Variants of a helical minibinder against a Fodinibius DUF952 protein

The binder covers a patch of strands and adjoining loops on the DUF952 domain-containing protein from Fodinibius, where hydrophobic side chains lie among charged ones. All structures and binding outcomes here are computed predictions, not laboratory observations.

Target sequence: MRDDLLFHITTKEDWKTFNNSGSFEPESLDSEGFIHCSTGEQVEDTANRIFGDKDEILLLVIDATTLHEDIKYEKDADTGEKFPHLYSPLNTNAIIDKITIKAEDDGHFDIAFTTS

Starting binder, 71 residues: SKYEEEGQKVLLFVYQELMKGGVRASREEVRGVVARMMQEKTPKAKKAVFNKWLAKVKEENKLAALAAANQ

Backbone model:
Amino acid sequence: MRDDLLFHITTKEDWKTFNNSGSFEPESLDSEGFIHCSTGEQVEDTANRIFGDKDEILLLVIDATTLHEDIKYEKDADTGEKFPHLYSPLNTNAIIDKITIKAEDDGHFDIAFTTS
Amino acid sequence: SKYEEEGQKVLLFVYQELMKGGVRASREEVRGVVARMMQEKTPKAKKAVFNKWLAKVKEENKLAALAAANQ
């Protein structure tokens, strides 16, 4: 899965609210002009920083091969790290899968690989 | 349920490993190996199923890439 998969962290509530018959258009698309995405290396930290008060998140697995022209890697002021921003509605055909992830007992989202 | 929760953790694991290894697989292939892994009762047995499958997918990816380069 090289550079052709990206992720978007959301909730089931936001999925229901902003999924408009073949197009996912979260609030940030209107308010900021783009959808916040993450690389696989960015997902765990991002989930815990942004969604730390949630019991459950929905992780969208996105095939970015058709989206490259609309994706721009931009520095996030809070972390100093570059994040993929999608400057268009997210066509649900680009969503390969959706993964429900529950917080652990301590409130942490464990989205990292085990090495053992 | 605990079973469904474990299934979602296994699904996440498969995508993370494919990404780490630069390996392509369809949603259907991913869901298939997850179902097979979920038939195993221990993490070690699940990992053995996954590793055997991953090796096969890596070889298929390599052969497909070679075929494309020769066109």
């Amino acid at each position: 899965m090289r550079d052709d998969l990206l992720f978007h962290i959301t909730t089931k509530e936001d999925w229901k609210t902003f999924n408009n018959s073949g197009s996912f258009e979260p609030e940030s698309l209107d308010s900021e002009g783009f959808i916040h995405c993450s690389t696989g290396e960015q997902v765990e930290d991002t989930a815990n920083r942004i969604f730390g008060d949630k019991d459950e998140i929905l992780l969208l697995v996105i095939d970015a091969t058709t989206l490259h022209e609309d994706i721009k890697y931009e520095k996030d002021a809070d972390t100093g790290e570059k994040f993929p921003h999608l400057y268009s509605p997210l066509n649900t055909n680009a969503i390969i899968d959706k993964i429900t992830i529950k917080a652990e007992d301590d409130g942490h989202f464990d989205i990292a690989f085990t090495t053992s | 349920s605990k079973y469904e929760e474990e299934g979602q953790k296994v699904l996440l694991f498969v995508y993370q490993e494919l990404m780490k290894g630069g390996v392509r697989a369809s949603r259907e292939e991913v869901r298939g190996v997850v179902a097979r892994m979920m038939q195993e009762k221990t993490p070690k047995a699940k990992k053995a199923v996954f590793n055997k499958w991953l090796a096969k997918v890596k070889e298929e990816n390599k052969l497909a890439a070679l075929a494309a380069a020769n066109q």

At the start, the binder's first helix lays Leu11, Leu12 and Tyr15 against target Ile99, and Met19 against target Met1, Leu5 and Phe7. From the second helix, Arg27 and Arg31 form salt bridges with target Asp97.

Carrying L18Y in the first round, the binder is predicted to bind worse than the starting design. Leu18, on the first helix, has no steady contact with the target. Tyrosine reaches target Leu5, but binder Leu12 comes off target Ile99, so the larger ring may disturb how the helix sits. Leucine stays.

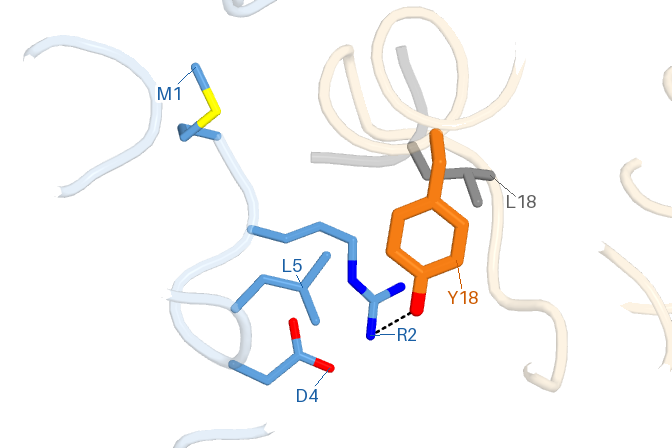
L18Y near target Met1, Arg2, Asp4 and Leu5, with the old side chain gray, the new one orange and target residues blue. Throughout, dashed lines are the polar contacts of just the one model drawn; a bond that most other predictions lack is treated as absent in the text.

The variant with E5V and R27E should bind far less tightly than the starting design. Before the changes, Glu5 on the first helix rests on target Lys102, and Arg27 engages target Asp97 and the Ile96 backbone. Afterward, the binder cannot be placed reliably. Repulsion between the new glutamate and target Asp97 is a plausible cause, though E5V may contribute. Both are dropped.

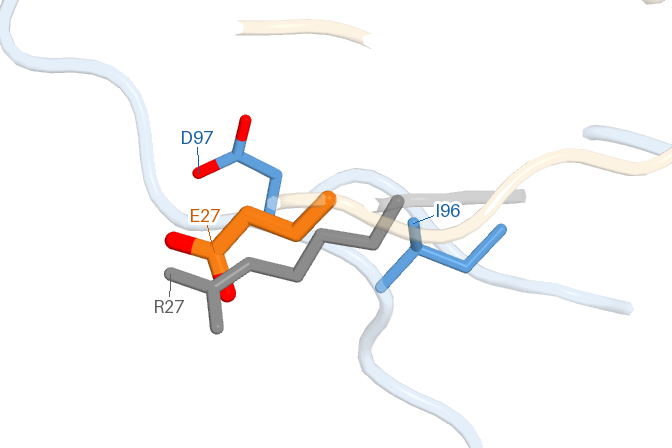
R27E with target Ile96 and Asp97.

In the modelled complex, the K47L variant binds far more favorably than the starting design. Lys47, on the third helix, makes no lasting contact, whereas leucine lies against target Phe113 and Thr114. The binder shifts, bringing its Lys9 to target Ile111 and the Asp110 backbone, and its Gln16 to target Phe7. A nonpolar side chain probably suits the ring of target Phe113 better than a charged one. This becomes the best design so far.

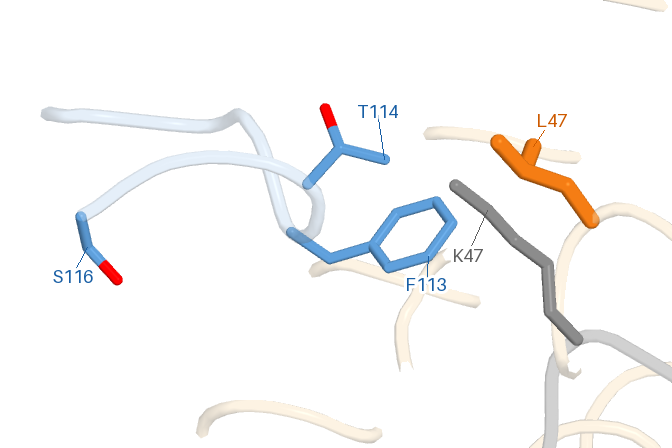
K47L with target Phe113, Thr114 and Ser116.

Relative to the best design so far, P43W makes a much poorer predicted binder. Pro43, also on the third helix, sits against target Phe113 and Thr114, but tryptophan finds no steady partner. The binder moves, and although it gains some contacts, its Lys9 loses the links to target Glu104 and Asp110. The bulky ring may not fit where proline does, and it is not kept.

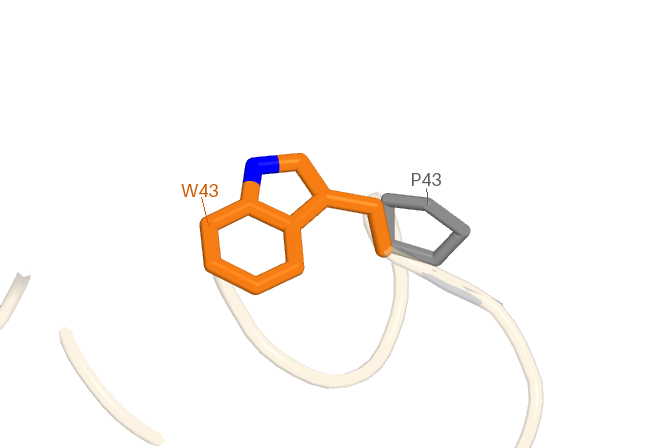
P43W, with the old binder laid onto the new pose and no target residue close enough to draw.

With M19E and P43K together, the model looks like a better binder than the best design so far. Met19 lies on target Leu5, Leu6 and Phe7. Glutamate keeps Leu5 and Phe7, reaches Thr39, and adds a salt bridge to target Arg2 and a hydrogen bond to the Gly40 backbone. Binder Lys43 keeps target Phe113 but not Thr114. The new polar bonds could explain the gain, but neither change is tested alone. Both are carried forward with K47L.

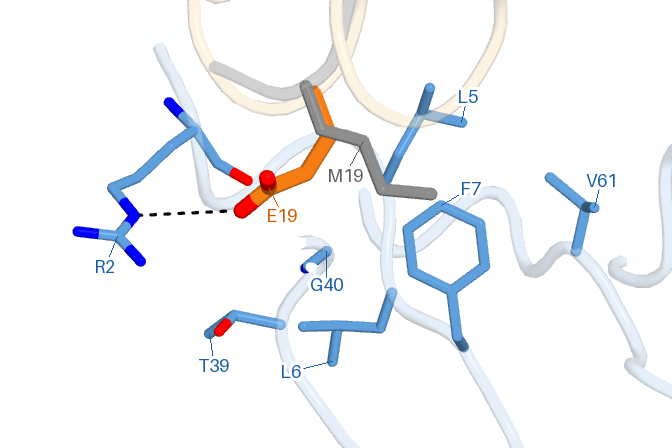
M19E with target Arg2, Leu5, Phe7, Thr39 and Gly40.

Carrying Q8L and K43S, the binder is expected to bind worse than the best design so far. On the first helix, Gln8 touches target Ile99 and hydrogen-bonds to the Thr100 backbone, while leucine only leans on Ile101. Ser43 holds target Phe113 and adds a bond to the Thr114 backbone. Binder Lys9 trades its salt bridge with target Glu104 for one with Asp110, and binder Glu5 ends up near the like charge of Glu104. Losing the glutamine's bond may matter, but the effects cannot be separated. Neither change stays.

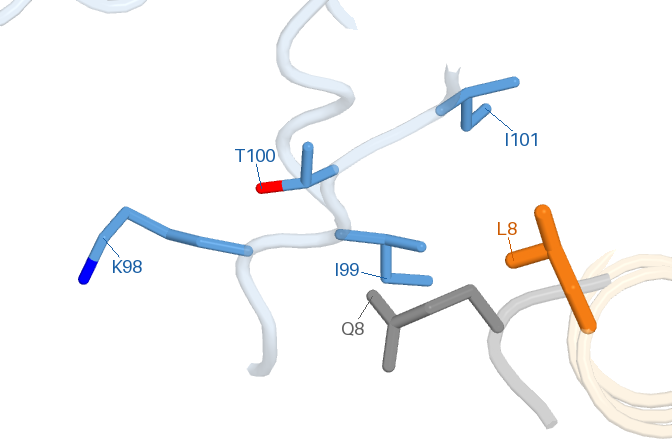
Q8L with target Lys98, Ile99, Thr100 and Ile101.

The variant with G22L and R27N should bind about as well as the best design so far. Binder position 22, in a loop, only grazes target Arg2 with either residue. Asn27 replaces the salt bridge with hydrogen bonds to target Asp97 and the Ile96 backbone, which suggests that a positive charge is optional here. The pair is not adopted.

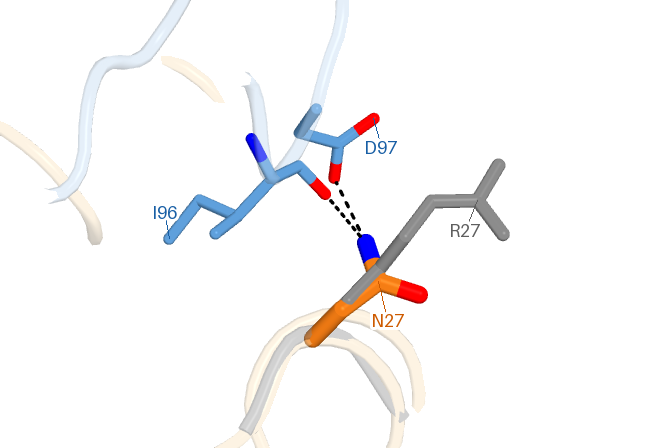
R27N with target Ile96 and Asp97.

In simulation, the variant with Q16K and R27A binds about as favorably as the best design so far. Lys16, on the first helix, keeps the glutamine's hydrogen bond to the backbone of target Gly40 and also reaches Ile111. Ala27 scarcely reaches the target. Either the lost salt bridge is worth little or the lysine makes up for it. The design is left as it is.

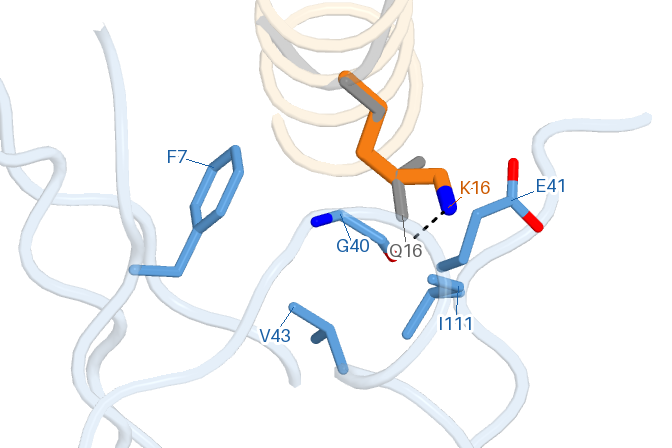
Q16K with target Phe7, Gly40, Val43 and Ile111.

Relative to the best design so far, L12W gives a roughly equivalent predicted binder. Leu12 nestles among target Phe7, Leu59, Ile99, Ile101 and Ile111. Tryptophan adds Gly40 and Val43 but gives up Ile101, and binder Tyr15 leaves target Ile99. This hydrophobic hollow seems to accept a larger side chain without rewarding it, and leucine remains.

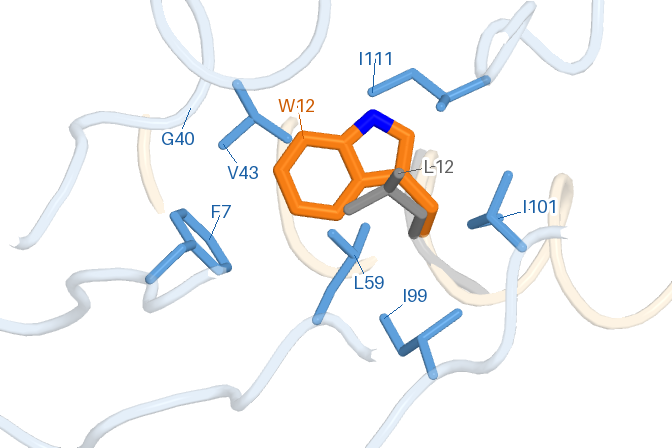
L12W with target Phe7, Gly40, Val43, Leu59, Ile99, Ile101 and Ile111.

The variant with F13I and L47P looks, in the model, like a far worse binder than the best design so far. On the first helix, Ile13 still meets target Phe113 as phenylalanine does. Pro47 loses the leucine's hold on that ring, and binder Lys9 comes away from target Ile111, Ala112 and Phe113. Proline may also distort the third helix. The K47L round makes position 47 the likelier cause, without clearing F13I. Both are discarded.

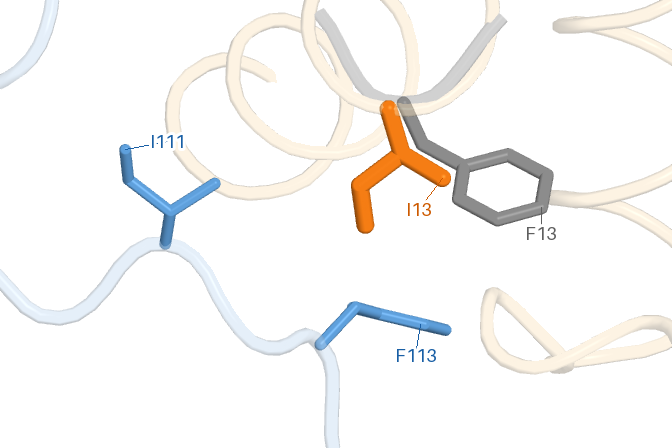
F13I with target Ile111 and Phe113.

Carrying E5W and L12I, the binder is computed to bind worse than the best design so far. Trp5 rests on target Glu104 and forfeits the glutamate's salt bridge to Lys102. Ile12 stays in the hydrophobic hollow but no longer reaches target Phe7. Binder Glu6 and Gln8 also slip off target Phe113 and Ile99, respectively. Either change could be responsible, and neither is kept.

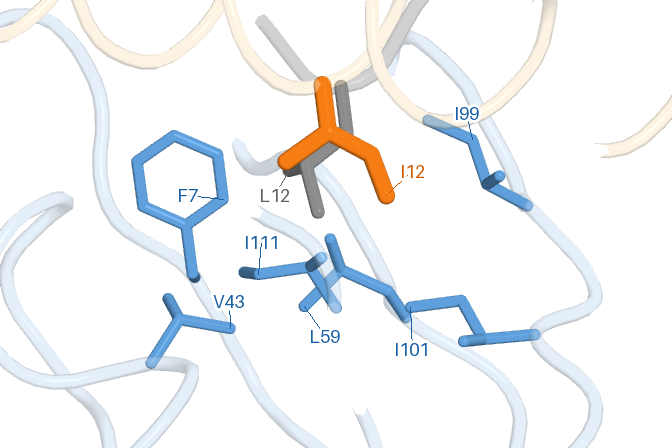
L12I with target Phe7, Leu59, Ile99, Ile101 and Ile111.

The E19D variant should bind about as tightly as the best design so far. The shorter acid retains target Leu5, Phe7 and the Gly40 backbone bond, but loses Thr39 and the salt bridge to Arg2. That bridge therefore seems to contribute little. Glutamate stays.

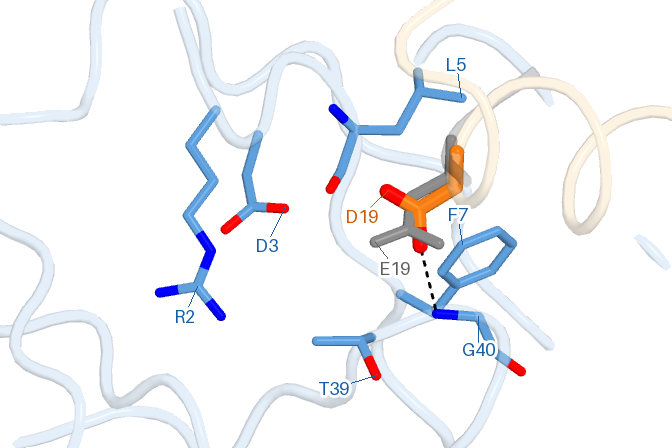
E19D with target Arg2, Leu5, Phe7, Thr39 and Gly40.

In the simulated complex, the variant with E6L and A67L binds about as favorably as the best design so far. Glu6, on the first helix, touches target Phe113 and hydrogen-bonds to the Thr114 backbone. Leucine keeps only the ring contact, so the bond appears dispensable. Position 67, on the third helix, has no steady target contact either way. Neither change is carried forward.

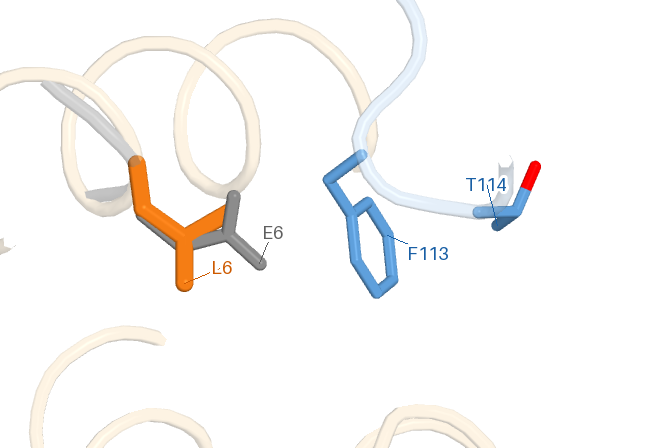
E6L with target Phe113 and Thr114.

Against the best design so far, E6L paired with R27S also yields a comparable predicted binder. Leu6 again keeps just target Phe113, while Ser27 exchanges the salt bridge with target Asp97 for a hydrogen bond to the Ile96 backbone. A small neutral residue again seems acceptable at position 27. The pair is set aside.

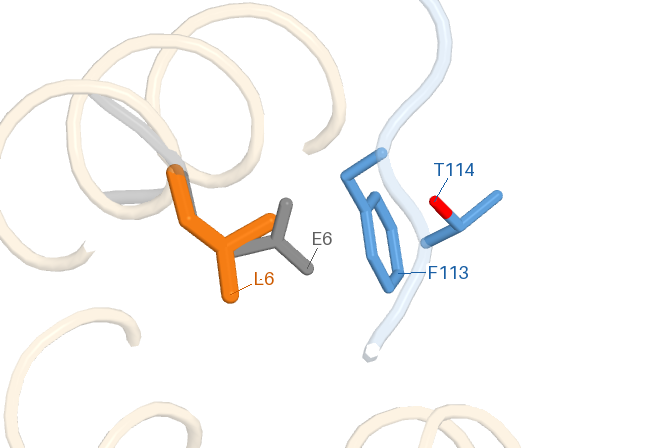
E6L beside target Phe113 and Thr114.

The R31A variant looks neither better nor worse in prediction than the best design so far. Alanine removes this position's salt bridge to target Asp97, and binder Tyr15 loses touch with target Ile99. Binder Arg27 is still available to pair with the aspartate, which may be why the loss is tolerated. Arg31 is retained.

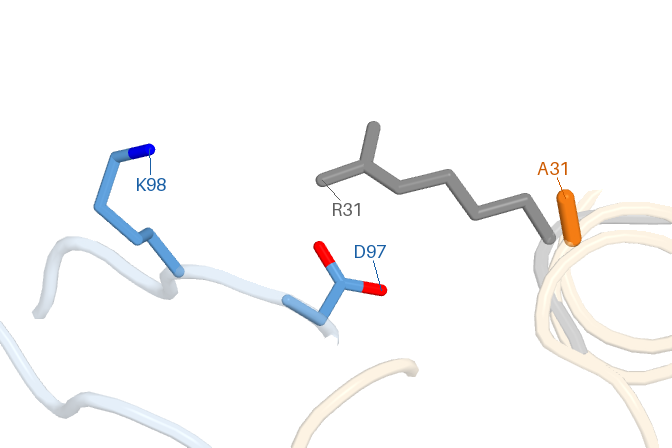
R31A with target Asp97 and Lys98.

In the next round, E6L and Q16I leave the modelled binder about as sticky as the best design so far. Leu6 keeps target Phe113 and loses Thr114, as before. Ile16 cannot hydrogen-bond to target Gly40, but lies against it and Phe7, so nonpolar contact may stand in for the bond. Neither change is adopted.

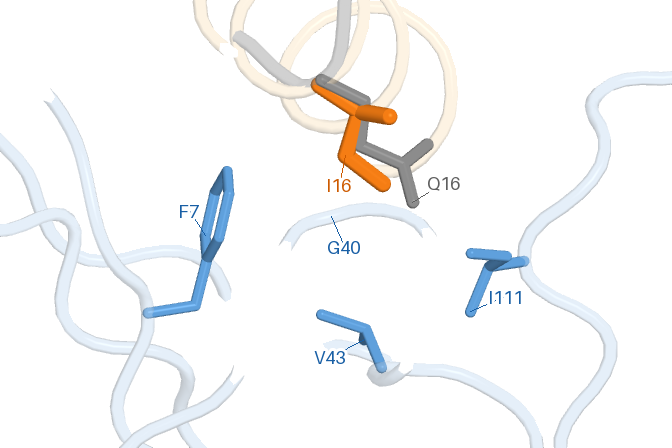
Q16I with target Phe7, Gly40, Val43 and Ile111.

Carrying L18Y, now on top of the retained changes, the binder is predicted to bind worse than the best design so far. Tyrosine settles on target Leu5, which leucine only brushes, but binder Glu19 loses target Phe7 and its bond to Gly40. As in the first round, the added contact seems to cost others along the helix. Leucine stays.

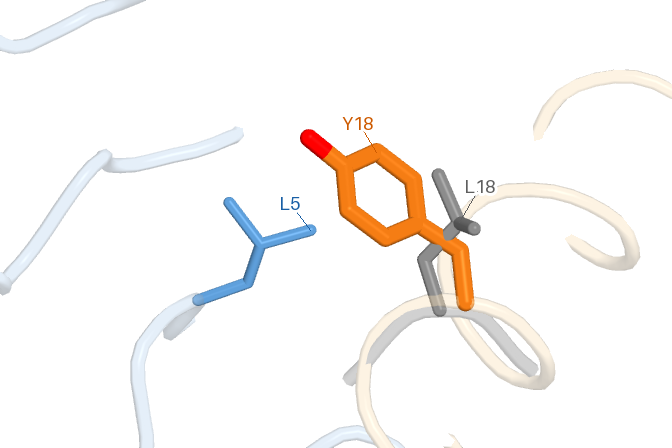
L18Y with target Leu5.

The best design overall carries M19E, P43K and K47L. It is predicted to bind far better than the start, and its interface is modelled with confidence.

Final sequence: SKYEEEGQKVLLFVYQELEKGGVRASREEVRGVVARMMQEKTKKAKLAVFNKWLAKVKEENKLAALAAANQ

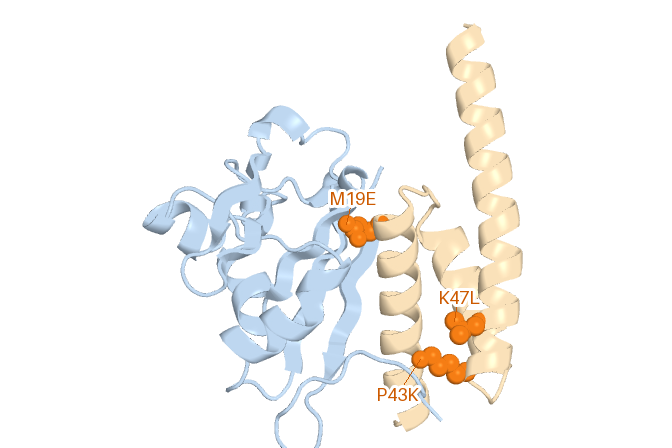
The final complex, with the target pale blue, the binder pale orange and the side chains that differ from the start as orange spheres.

The predictions favor a binder whose first helix covers the target's hydrophobic strands while its first and third helices surround target Phe113. Leucine at binder position 47 has the clearest support. Position 12 suits a large hydrophobic residue that reaches target Phe7, either leucine or tryptophan. Glu19 and Lys43 are favored as a pair, and aspartate serves about as well at 19. Binder Glu5 and Gln8 are worth keeping for their polar bonds, though the evidence comes from paired changes. Binder Lys9 and Tyr15 make extensive contacts but are never varied.

There appears to be latitude at binder positions 6, 16, 22 and 67, and either Arg27 or Arg31 can become neutral, although removing both is untested. The predictions disfavor tyrosine at 18 and tryptophan at 43. Less certainly, because each comes with another change, they also argue against proline at 47 and an acid at 27 facing target Asp97.